The target is small ribosomal subunit protein bS6 from Katanobacteria.

Target sequence: MKKYEIMTLTKGSLGEENAQKFSKQITQVITDLGGKIETNDFWGKRKLSYQIGQEKEGFYEVILFELDPEKINNLKSKLNTNDNLVRYLVTAKS

Starting binder: QEKLEELRDFIHEIILSAMDSGGEVESLSDLKGAANELMEEKGIPKDDLAYRLYQRAMKVLDSPDPSFAKLMEAVDEFAEQQ

The two are predicted to dock like this:
Amino acid sequence: MKKYEIMTLTKGSLGEENAQKFSKQITQVITDLGGKIETNDFWGKRKLSYQIGQEKEGFYEVILFELDPEKINNLKSKLNTNDNLVRYLVTAKS
Amino acid sequence: QEKLEELRDFIHEIILSAMDSGGEVESLSDLKGAANELMEEKGIPKDDLAYRLYQRAMKVLDSPDPSFAKLMEAVDEFAEQQ
């Protein structure tokens, strides 16, 4: 398994409670693929530097996790179909 | 406190710009390109706090084991020095 970091940007219109529920769904997707969560750091709601769709704010979170490199595309595919996720960025740790 | 929030917002803008490049970013060092493009678009002077924060962030990205956590720690440390 390899270590990864993901930053997620979730719709601000969800509100904090639903954003935190969505955070748990993301960690569940990772563990369902056989990954392991090391840490997650919920940064909270921030104003976006520009509007994306109807969203002027979003919730940022950083998750440090381990996952088999073969499963990264599966993770991205699942994230790409989620309407609550405005953006995300997955990076490999060296 | 208010200055710290402004500095954090700047780092988030860099991250958002990287996300919007449509890129599959495979390592955190790939953010260096997006950060440079943002700095050029904004035309921020070298004596601006945002430019100095950008330089501090670039040092984190060039480090042996960069992470989002280290990046935010650098922002907090920079803000305490101001």

Nothing here has been measured: all structures and all effects on binding are computed predictions.

## Variant 1

Swapping the binder's glycine 23 to lysine gives a higher estimated affinity than the starting design, the first parent. That design has no reliably modelled placement on the target, and Lys23, in a loop, makes no lasting contact, so contacts do not explain the gain. The swap is kept.

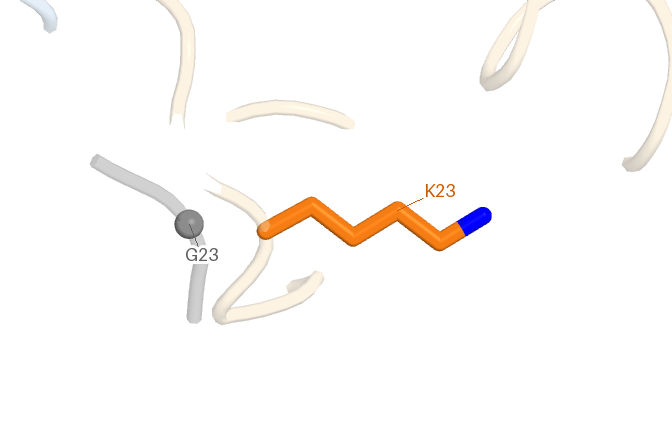
Glycine 23 to lysine, with no target residue near enough to draw; close-ups show the old side chain in gray, the new in orange and target residues in blue. Here and below, any dashes link polar atoms that lie close in one sampled model; the text counts only contacts that most of the models share.

## Variant 2

With glutamate 26 to glutamine, the complex is predicted to bind less tightly than the parent. Either residue at this loop position makes a backbone-to-backbone hydrogen bond with target Ala92. The binder's Asp20 stops packing against target Tyr50, which may matter, though the link to the swap is unclear. Glu26 stays.

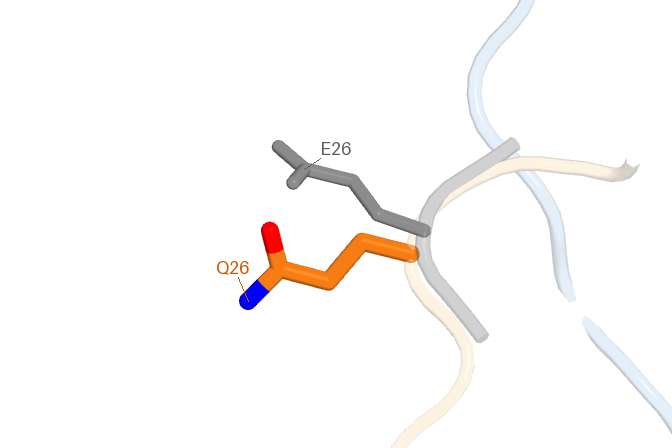
Glutamate 26 to glutamine, with no target residue close enough to show.

## Variant 3

Changing glutamate 5 to lysine makes the modelled hold on the target looser than the parent's. Glu5, in helix 1, forms a salt bridge with target Arg46, while Lys5 finds no stable partner. The binder's Asp9 also loses its bridge to Arg46, although its Leu31 gains packing on target Leu89. A positive charge probably suits this arginine poorly. The swap is dropped.

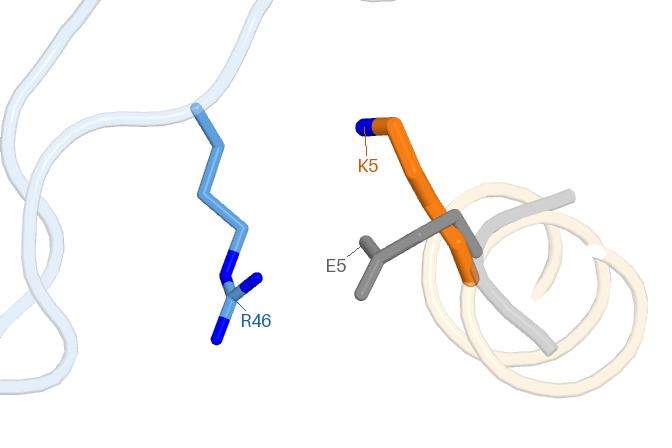
Glutamate 5 to lysine, beside target Arg46.

## Variant 4

Predicted binding strength for leucine 16 to methionine is lower than for the parent. Leu16, in helix 1, packs against target Tyr50 and Ile52; with methionine, the binder cannot be placed with confidence. The branched leucine may fit this hydrophobic patch better than a longer, more flexible chain. Leu16 stays.

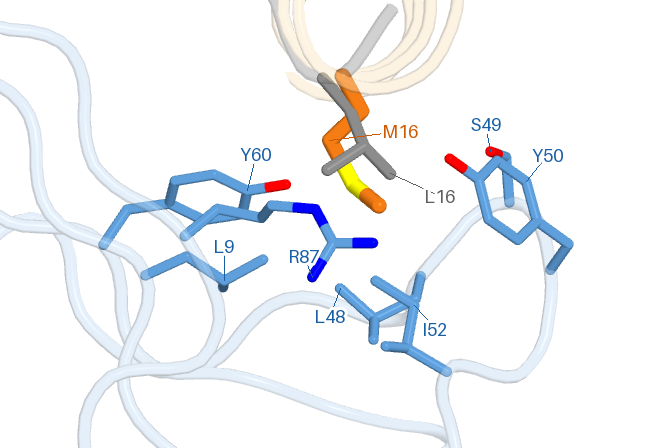
Leucine 16 to methionine, among target residues including Tyr50 and Ile52.

## Variant 5

The serine 27 to tyrosine variant has a higher estimated affinity than the parent. Ser27, in a loop, only grazes target Thr91 and Ala92, whereas Tyr27 packs against Ala92. The ring plausibly covers strand surface that serine is too small to reach. This variant becomes the parent.

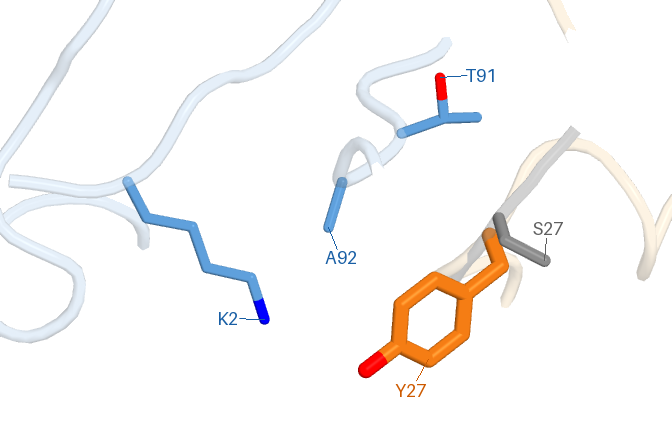
Serine 27 to tyrosine, near target Lys2, Thr91 and Ala92.

## Variant 6

With aspartate 20 to glutamate, the complex is expected to bind far less tightly than the parent. Asp20, in helix 1, hydrogen-bonds to and packs against target Tyr50, and forms a salt bridge with target Arg87. Glu20 keeps the Tyr50 contacts but loses the bridge, and the binder's Glu5 and Asp9 lose theirs to target Arg46. The charge is unchanged, so the extra length may be what unsettles the helix. Asp20 stays.

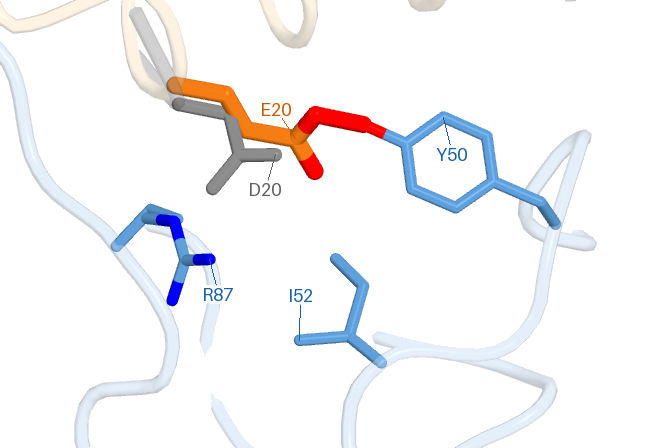
Aspartate 20 to glutamate, with target Tyr50, Ile52 and Arg87.

## Variant 7

Swapping glutamate 26 to lysine leaves the predicted hold about as firm as the parent's. The backbone hydrogen bond to target Ala92 survives, as expected for a contact that needs no particular side chain. Since charge reversal is tolerated, lost negative charge is an unlikely explanation for the earlier glutamine result. The parent is unchanged.

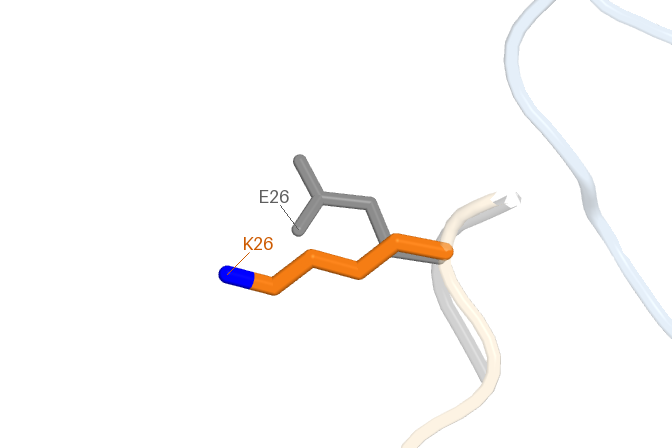
Glutamate 26 to lysine, with no target residue within drawing range.

## Variant 8

Computed binding strength for aspartate 9 to tyrosine is lower than for the parent. This helix 1 position trades its salt bridge with target Arg46 for packing on target Lys47. The binder's Tyr27 gains a hydrogen bond to target Lys2, but its Glu5 loses the Arg46 bridge and its His12 loses packing on target Trp43. The new contacts apparently cannot repay those losses. Asp9 stays.

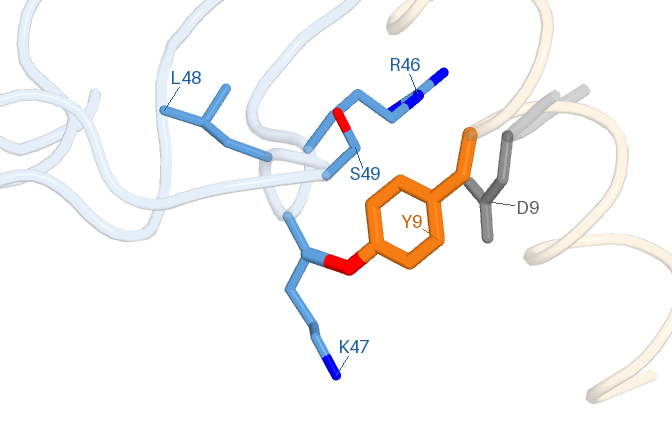
Aspartate 9 to tyrosine, beside target Arg46, Lys47, Leu48 and Ser49.

## Variant 9

The histidine 12 to tyrosine variant's affinity is estimated to exceed the parent's. Both rings pack from helix 1 against target Trp43, Arg46 and Tyr60, and the binder's Phe68 now also packs on target Leu89. A larger ring may fill this aromatic site more fully. The swap is carried forward.

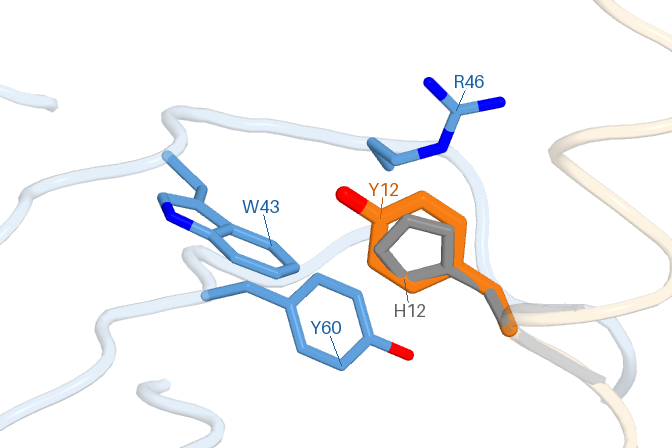
Histidine 12 to tyrosine, against target Trp43, Arg46 and Tyr60.

## Variant 10

With glutamate 13 to valine, the modelled complex binds much less tightly than the parent. Glu13 packs on target Ser49, which Val13 scarcely reaches. The binder also loses the salt bridges from Glu5 and Asp9 to target Arg46, and the backbone hydrogen bond between its Leu16 and target Tyr50. Valine is short and favors helices less, so it may disturb how helix 1 sits. Glu13 stays.

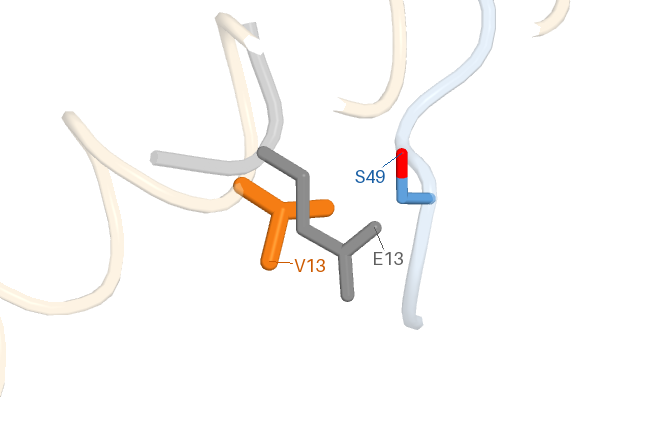
Glutamate 13 to valine, next to target Ser49.

## Variant 11

Changing leucine 28 to valine loosens the predicted hold relative to the parent. Either side chain packs from helix 2 on target Thr91, but the binder's Phe68 gains contact with Thr91 and loses it with target Trp43. The smaller valine may leave room that draws Phe68 away from its aromatic partner. The swap is dropped.

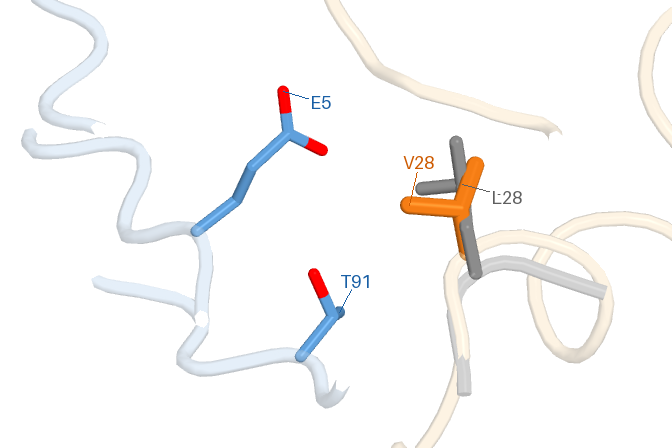
Leucine 28 to valine, with target Glu5 and Thr91.

## Variant 12

Predicted binding strength for tyrosine 12 to phenylalanine is about level with the parent. Phe12 packs on the same target residues, Trp43, Arg46 and Tyr60. This suggests that the six-membered ring does the work and the hydroxyl adds little. Tyr12 is retained.

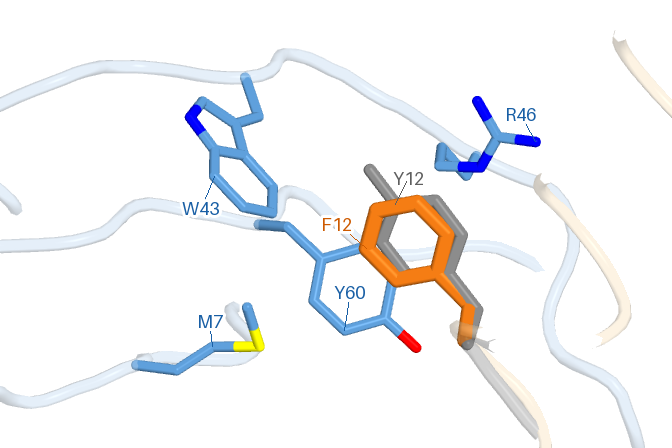
Tyrosine 12 to phenylalanine, with target Met7, Trp43, Arg46 and Tyr60.

## Variant 13

Aspartate 20 to glutamate, now on the parent carrying Tyr12, gives a lower estimated affinity than that parent. This time Glu20 keeps the target Tyr50 contacts and the Arg87 salt bridge, and adds packing on Arg87. The contacts do not explain the drop, and a broken bridge cannot be the whole reason glutamate fares worse here. The shorter Asp20 stays.

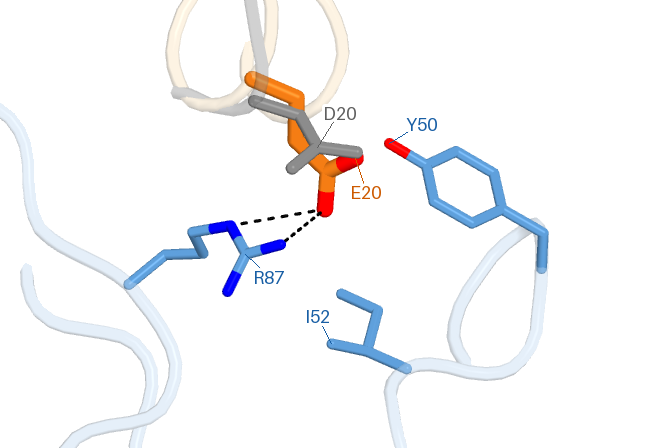
Aspartate 20 to glutamate, shown with target Tyr50, Ile52 and Arg87.

## Variant 14

With aspartate 9 to serine, the complex is computed to bind less tightly than the parent. Ser9 has no persistent contact in place of the salt bridge to target Arg46, and the binder's Leu28 stops packing on target Thr91. A small and a large neutral residue both fall short here, pointing to the negative charge as what matters. Asp9 stays.

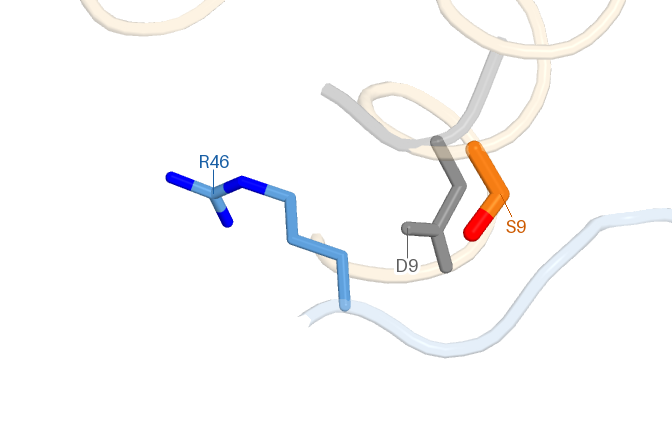
Aspartate 9 to serine, near target Arg46.

## Variant 15

Swapping glutamate 24 to aspartate together with aspartate 48 to serine makes the predicted hold firmer than the parent's. Both positions lie in binder loops, and neither touches the target consistently before or after. Contacts offer no explanation, and neither swap can be credited alone. Both are carried forward.

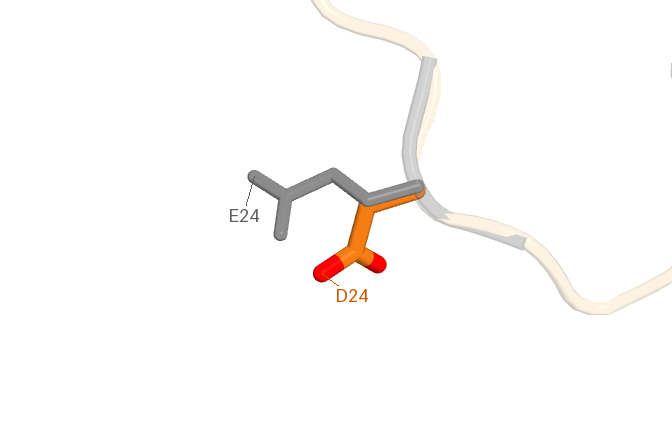
Glutamate 24 to aspartate, with no target residue near enough to appear.

## Variant 16

Modelled binding strength for arginine 8 to serine is below the parent's. Both residues only brush target Arg46, but the binder's Leu16 loses packing on target Ile52, and its Pro64 loses a backbone hydrogen bond to target Ser94. The effect looks indirect, perhaps because serine supports helix 1 less well. Arg8 stays.

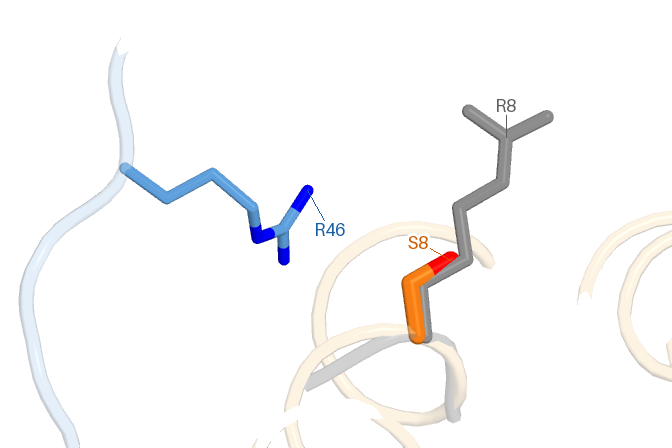
Arginine 8 to serine, near target Arg46.

## Variant 17

The glutamate 5 to methionine variant has a lower estimated affinity than the parent. The salt bridge with target Arg46 gives way to a glancing contact. Together with the lysine result, this suggests that the position needs negative charge rather than just a long side chain. Glu5 stays.

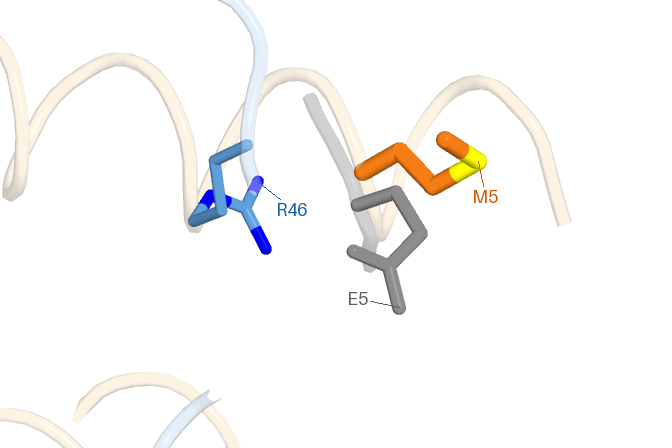
Glutamate 5 to methionine, beside target Arg46.

## The resulting design

The best design overall is variant 15, which differs from the start at Tyr12, Lys23, Asp24, Tyr27 and Ser48. It is predicted to bind far better than the start, with a confidently modelled interface.

Final binder: QEKLEELRDFIYEIILSAMDSGKDVEYLSDLKGAANELMEEKGIPKDSLAYRLYQRAMKVLDSPDPSFAKLMEAVDEFAEQQ

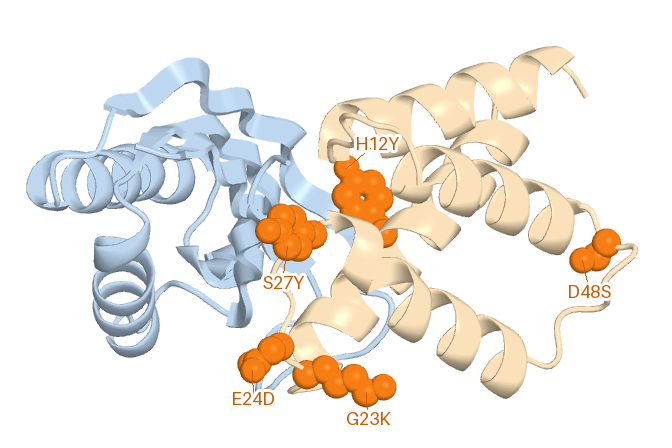
The whole final complex, with the target in pale blue, the binder in pale orange and side chains that differ from the start as orange spheres.

## What the target wants

The predictions favor a binder whose helix 1 combines acidic side chains with close packing. Glu5 and Asp9 pair with target Arg46, and Asp20 engages target Arg87 and Tyr50. Between them, position 12 suits tyrosine or phenylalanine against target Trp43, Arg46 and Tyr60. Glu13 rests on target Ser49, and Leu16 on target Tyr50 and Ile52.

Further along the binder, the predictions favor Tyr27 against target Ala92 and Leu28 against target Thr91, while position 26 bonds to Ala92 through its backbone and accepts glutamate or lysine.

Other modelled contacts are untested by swaps. The binder's Ile15, Met19, Val25, Phe68 and Met72 together cover a largely hydrophobic strand surface that includes target Met7, Trp43, Val62 and Leu89. Its Pro64, Asp65 and Pro66 hold target Lys93 and Ser94 through backbone hydrogen bonds and a salt bridge.

The predictions argue against removing the negative charge at binder positions 5 or 9, lengthening Asp20, shortening Arg8, Glu13 or Leu28, and placing methionine at 16 or glutamine at 26. Even swaps that look conservative can be costly in these models, often alongside lost contacts elsewhere on the interface.